# A nanobody against PqqD, swap by swap

The starting design was a nanobody (VHH) set against the helices and an adjoining strand of PqqD, the pyrroloquinoline quinone biosynthesis peptide chaperone from Polyangiaceae.

Target sequence: MIDGASVLRLGARVRLRHDPARGAFVLLAPERVLLLDSIAATILQSCDGQTSVDTMTNKLAETFAGERERIRADVMTLLQDLADKGLVVT

Starting nanobody: QVQLQESGGGLVQAGGSLRLSCAASGNTDSIFVMGWYRQAPGKEREFVAAIFYFALTDYADSVKGRFTISRDNAKNTVYLQMNSLKPEDTAVYYCASTFSDYWGQGTQVTVSS

The predicted pose of the binder on its target:
């Protein structure tokens, strides 16, 4: 169960790569390549084994419109979904 | 398990507007980040816009200020309002559930001079 203090990293077979031709990040996993928006890319770049969910949330709240707790809900929901799929791990 | 169905594409003159819809049906409780992507002939599929469930939205630089993504969570539907359309916006537009790997069949948008 992921919470605000949780620290995550990419799954062992998952890579985050910048695609210069499209100016965007892609998430590479064994049977899928996912083209990312900049928010998802920012969250996944922060999955470095040292950044908590709360720290990610604070950074996003400085840049994007919305209440901090609603942004936190987006971050936690995304990360829990990716963790359930094995794309990120604690 | 999840079906995504786009609608609202068509032919429009440059400077005009279209509104795309993407209705999700089936087991939709795993659909969190929804997005629009597009592919023009001879080009790679590219990101257009994404919307998270609660607050966050994002756009490709080429469409910022002209396109607006929104969602109605009660209807499991995502919208793309496309204003000030340009011929270079001509493409097949796909709705996707980004991290669940569900894709719609696409809807053609053609912008003429």
């Amino acid at each position: 169960m992921i919470d605000g203090a949780s620290v995550l990293r990419l799954g062992a077979r998952v890579r985050l790569r910048h695609d210069p031709a499209r100016g965007a990040f892609v998430l590479l996993a064994p049977e899928r390549v996912l083209l990312l928006d900049s928010i998802a890319a920012t969250i996944l770049q922060s999955c470095d084994g040292q950044t908590s969910v709360d720290t990610m949330t604070n950074k996003l709240a400085e840049t994007f419109a919305g209440e901090r707790e609603r942004i936190r809900a987006d971050v936690m929901t995304l990360l829990q979904d990716l963790a359930d799929k094995g794309l990120v791990v604690t | 398990q999840v079906q995504l169905q786009e609608s609202g594409g068509g032919l429009v003159q440059a400077g005009g507007s279209l509104r795309l819809s993407c209705a999700a049906s089936g087991n939709t409780d795993s659909i969190f980040v929804m997005g629009w992507y597009r592919q023009a002939p001879g080009k790679e599929r590219e990101f257009v816009a994404a919307i998270f469930y609660f607050a966050l939205t994002d756009y490709a630089d080429s469409v910022k200020g002209r396109f607006t993504i929104s969602r109605d969570n009660a209807k499991n539907t995502v919208y793309l309002q496309m204003n000030s359309l340009k011929p270079e916006d001509t493409a097949v537009y796909y709705c996707a559930s980004t991290f669940s790997d569900y894709w719609g069949q696409g809807t053609q948008v053609t912008v003429s001079s």

Numbering runs sequentially along each chain rather than following an antibody scheme. Target residues are labelled as such, and all others belong to the nanobody.

CDR2 directed backbone hydrogen bonds at target D74, with F52, F54 and L56 gathered around it and D58 bonded to target S38. F32 in CDR1 lay on target D74, T77 and L78, while F99 in CDR3 nestled among target L34, L36, A40, L78 and L82. From the framework, Y37 bonded to the backbone of target L35, and E44 formed a salt bridge with target R22.

Every structure and every shift in binding described here was computed, and none was checked by experiment. Each trial was built on the current lead, initially the starting design, and compared with it.

## CDR2 and the helix around target D74

Trial 1 combined F54S and T57Q, and the modelled interface deteriorated sharply. F54 had covered target R70, A73 and D74. Serine kept the backbone hydrogen bonds and added a bond to target D74 but lost that cover, while Q57 remained peripheral. A polar contact may have been poor compensation for a broad ring.

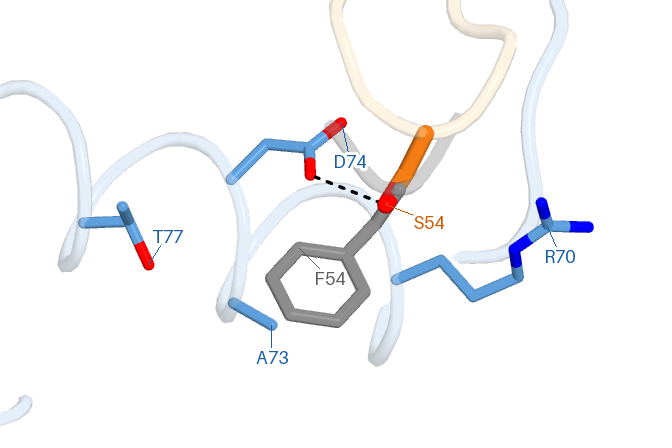
F54S beside target R70, A73, D74 and T77, with the old side chain gray, the new one orange and target residues blue. Throughout, dashed lines are the polar contacts of just the one model drawn; some don't hold up in repeat predictions, and the text doesn't count them.

Trial 2, F32Y with F52Y, left the modelled interface essentially unchanged. Y52 gained hydrogen bonds to target D37 and the backbone of target A40, but lost the nonpolar contact with target L78. Y32 retained only target T77. Gains and losses may have cancelled, and the lead stayed.

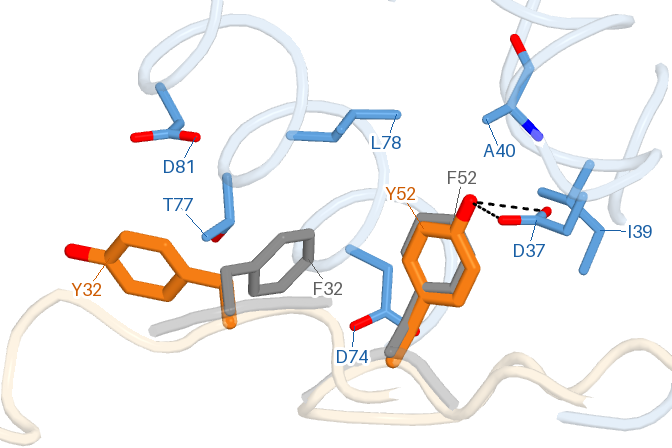
F52Y and F32Y with target D37, A40, T77 and L78.

With F54Y and T57P in trial 3, the modelled interface deteriorated severely. The variant could not be placed reliably, so there were no new contacts to read. Tyrosine keeps the ring, whereas proline restricts the backbone and might have distorted CDR2.

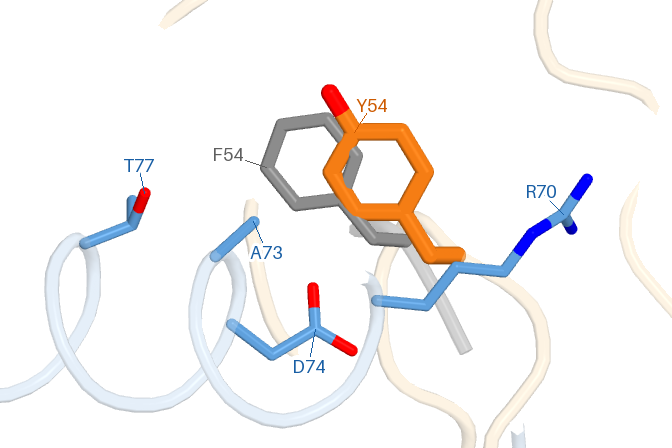
F54Y near target R70, A73 and D74.

Trial 4 brought T57W and S100Q, and a large deterioration in the modelled interface. Tryptophan reached target A65, where threonine had only grazed target I39 and F64, and Q100 in CDR3 stayed marginal. Y53 lost its backbone bond to target D74, suggesting that the loop had shifted.

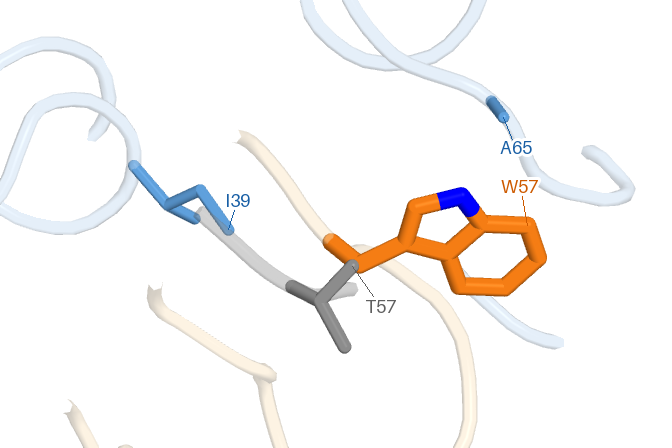
T57W beside target I39 and A65.

The swaps in trial 5 were F32M and F54R, and the modelled interface deteriorated greatly. Methionine preserved the contacts of F32. Arginine no longer lay across target R70 and A73, and Y53 and A55 lost their backbone bonds to target D74. A flexible, charged chain probably supported the loop less well than the ring.

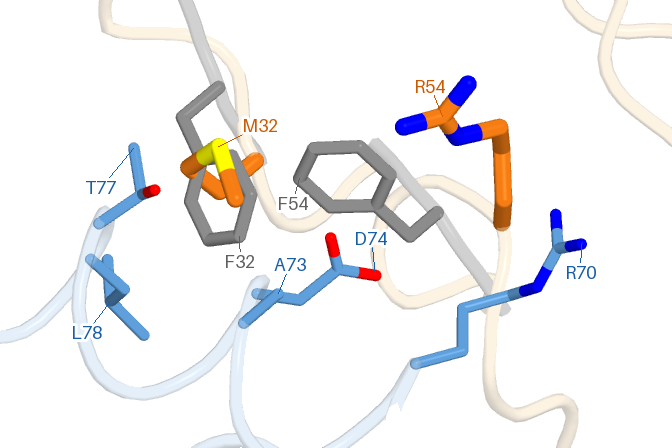
F54R and F32M along target R70, D74, T77 and L78.

## CDR2 and the patch around target I39

Trial 6 paired L56I with D58E, and the modelled interface deteriorated. Isoleucine kept leucine's contacts with target I39, F64, I71 and D74. Glutamate added a bond to the backbone of target I39 but still sat near the like charge of target D37. Apart from F52 leaving target L78, the contacts offered little explanation.

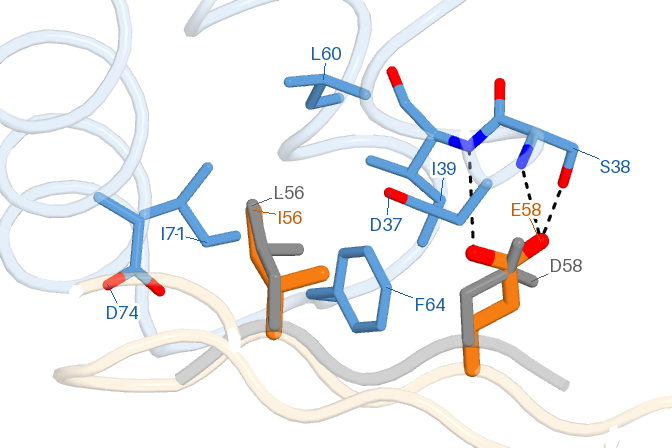
L56I and D58E with target D37, S38, I39, F64 and I71.

After F52L and Y53H in trial 7, the modelled interface deteriorated markedly. Leucine held target I39 and D74 but lost target A40 and L78, plausibly because it filled less space. H53 still bonded to target D74, though no longer through its backbone, and F54 slipped off target A73.

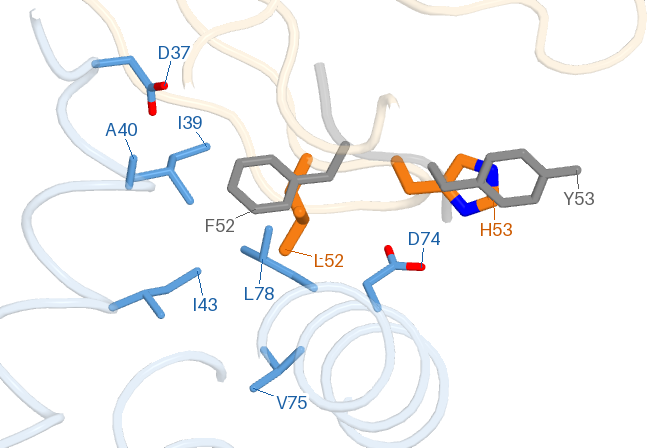
F52L and Y53H near target I39, A40, D74 and L78.

Trial 8 tested F52L with L56F, and the modelled interface deteriorated steeply. No dependable binding arrangement emerged. Both original residues had met target I39, so shrinking one while enlarging the other may have spoiled their shared fit.

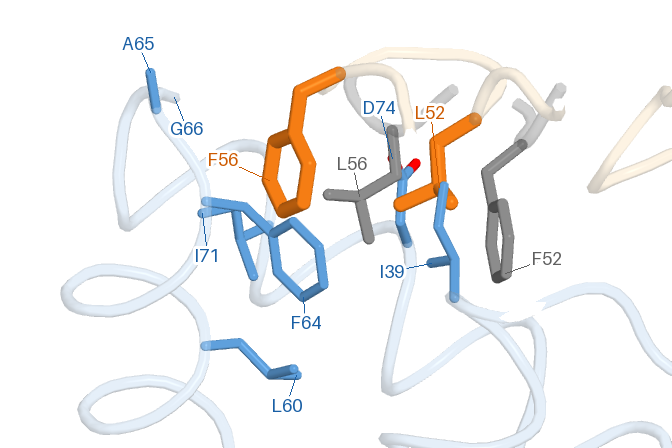
L56F and F52L with target I39, F64, I71 and D74.

F52I and F54S followed in trial 9, where the modelled interface deteriorated heavily. The nanobody's position was too uncertain to assign contacts. Removing both rings flanking target D74 presumably took away much of the loop's contact surface.

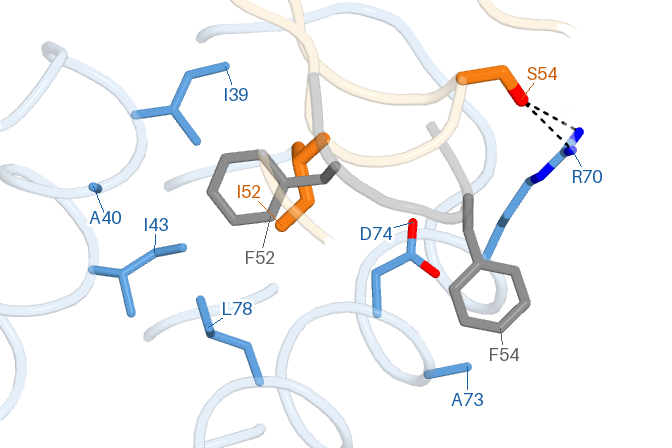
F52I and F54S near target I39, R70, D74 and L78.

## The three loops along the target's helices

Trial 10 introduced S30T and F54L, and the modelled interface deteriorated substantially. Position 30 in CDR1 made no lasting contact as either residue. L54 merely brushed target R70 and lost the backbone hydrogen bonds of F54, making it the likelier cause. Hydrophobicity alone did not seem sufficient there.

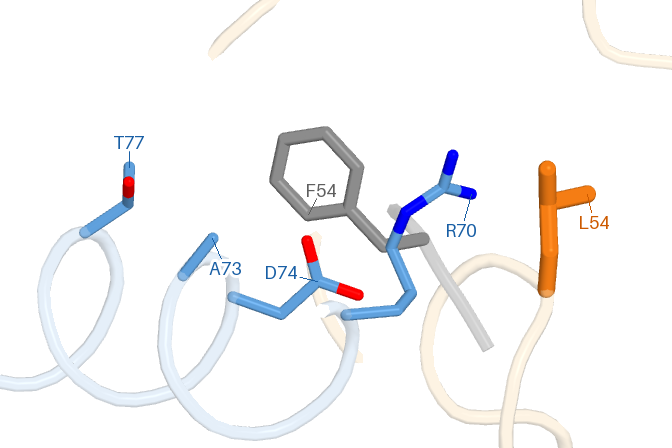
F54L against target R70, A73 and D74.

For F52D with F99Y, trial 11, the modelled interface deteriorated drastically. The prediction gave no trustworthy placement. Aspartate would put a negative charge near target D37 and D74, and tyrosine would bring a hydroxyl into the leucine-rich surroundings of F99. Either could have been costly.

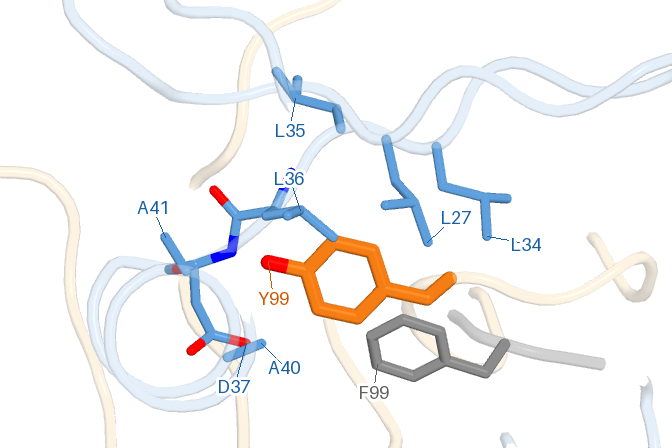
F99Y, with the variant overlaid on the earlier design's pose, near target L34, L36 and A40.

Trial 12 joined F52Y to T57I, and the modelled interface improved. Y52 again bonded to target D37 and the backbone of target A40, while I57 skimmed target I39 and F64 as threonine had. Elsewhere, F32 moved from target D74 to D81, and the R45 backbone bonded to target R22. F52Y had brought no net gain alongside F32Y, so the credit belonged to this pair, which was carried into the current lead.

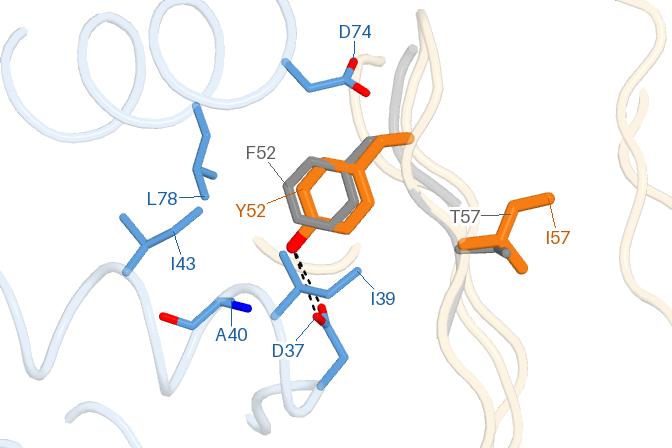
F52Y and T57I with target D37, I39, A40 and D74.

In trial 13, F32Y and Y53K, the modelled interface improved. Y32 kept target T77 and D81, added target L78 and hydrogen-bonded to target D81. K53 preserved the backbone bond to target D74, and its positive charge may have suited this acidic surface, although no salt bridge appeared. Y37 and Y52 lost their bonds to the target backbone. Both swaps joined the current lead.

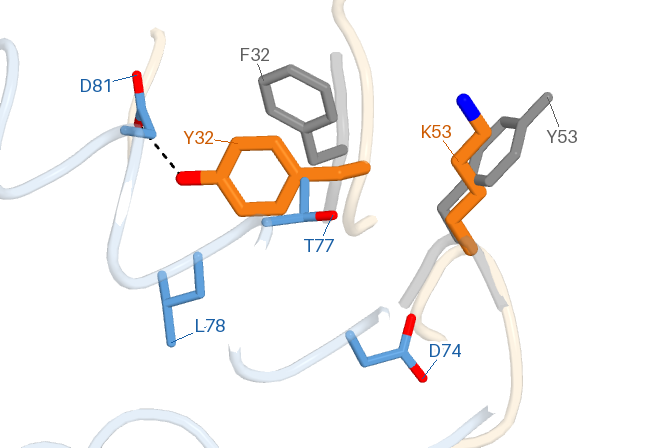
F32Y and Y53K beside target D74, T77, L78 and D81.

Trial 14 made F54D and I57L, and the modelled interface deteriorated. Aspartate still touched target R70 and A73, but lost the backbone bond to target R70 and brought a like charge close to target D74. L57 was as peripheral as I57, so repulsion and loss of the ring were the more plausible reasons.

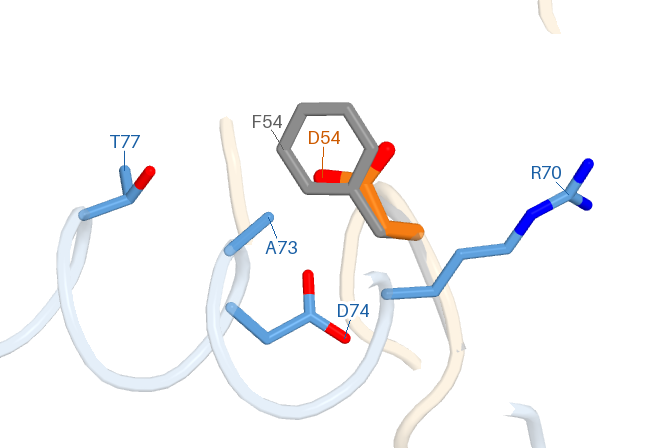
F54D next to target R70, A73 and D74.

When trial 15 applied Y32F and Y52W, the modelled interface deteriorated. Tryptophan kept the bond to target D37 and extended to target A40, I43 and L78. However, F32 gave up target D81, and F99 lost target L34 and L82. Broader contact at one position may have come at the expense of others.

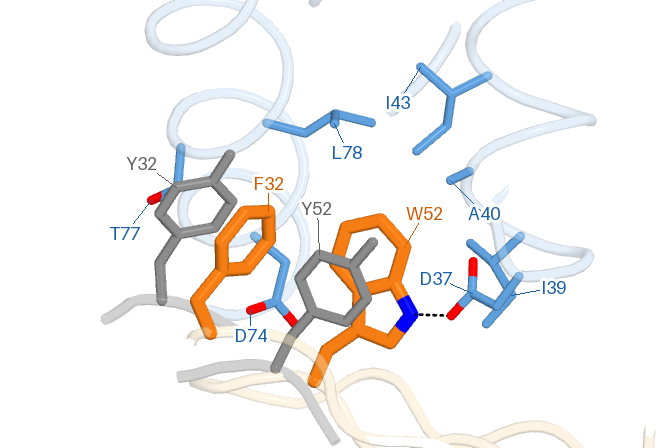
Y52W and Y32F with target D37, I43, T77 and L78.

## CDR3, the target's strand and the neighbouring helix

Trial 16 changed CDR3 with T98N and S100G, and the modelled interface improved. N98 lay only lightly against target L34, and position 100 had no persistent contact before or after. Y37 recovered its bond to the backbone of target L35, while F99 lost target L82. Direct contacts did not explain the gain, though asparagine and glycine may have eased the loop's shape around F99. Both entered the current lead.

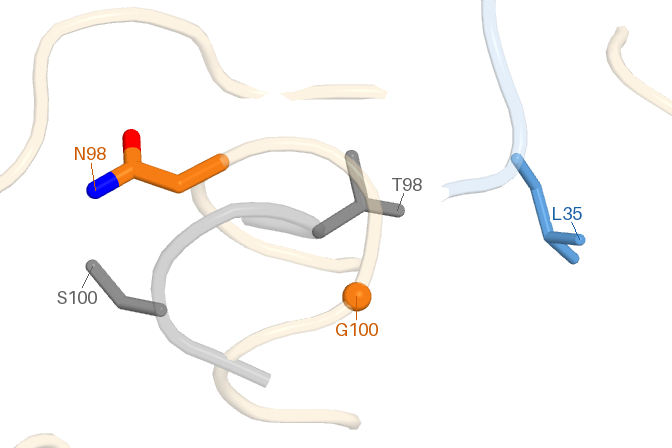
T98N and S100G near target L35.

With F54Y and D101I in trial 17, the modelled interface held about level. Y54 reproduced the contacts of F54, pointing to proline as the likelier problem in trial 3. I101 in CDR3 exchanged a salt bridge with target K85 and an unfavorable approach to target D81 for contact with target R32 and L34, perhaps an even trade. The lead was retained.

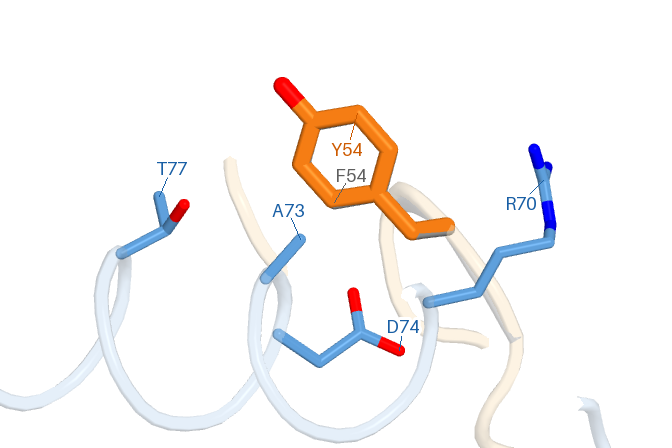
F54Y beside target R70, A73 and D74.

## The complex as a whole

The best design was the lead from trial 16, carrying F32Y, F52Y, Y53K, T57I, T98N and S100G. Its modelled interface was confidently predicted and greatly improved over the start.

Final nanobody: QVQLQESGGGLVQAGGSLRLSCAASGNTDSIYVMGWYRQAPGKEREFVAAIYKFALIDYADSVKGRFTISRDNAKNTVYLQMNSLKPEDTAVYYCASNFGDYWGQGTQVTVSS

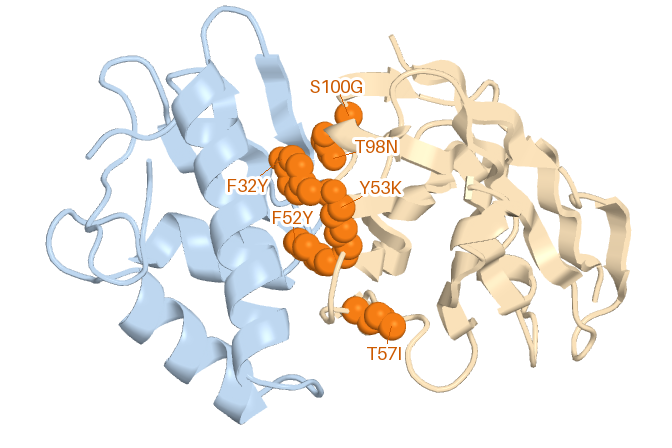
The whole final complex, with the target pale blue, the nanobody pale orange and side chains that differ from the start as orange spheres.

## What this target wants from a binder

The predictions favor a CDR2 whose backbone at positions 53 to 56 hydrogen-bonds to target D74, with aromatic rings on either side. Position 54 suited phenylalanine, or apparently tyrosine, lying across target R70 and A73. Position 52 suited phenylalanine or tyrosine, the latter able to bond to target D37. L56 supplied nonpolar contact with target I39, F64 and I71, and D58 bonded to target S38.

Outside CDR2, the models favor Y32 reaching target D81, F99 among the target's leucines, Y37 against target L35, and E44 paired with target R22. K53, I57, N98 and G100 accompanied predicted gains, but every swap came in a pair, so individual contributions remained uncertain.

The predictions argue against aliphatic or charged replacements at 52 and 54, serine at 54, and probably proline or tryptophan at 57. Extra contacts at a swapped residue did not guarantee a better modelled interface, particularly when neighbouring residues lost theirs.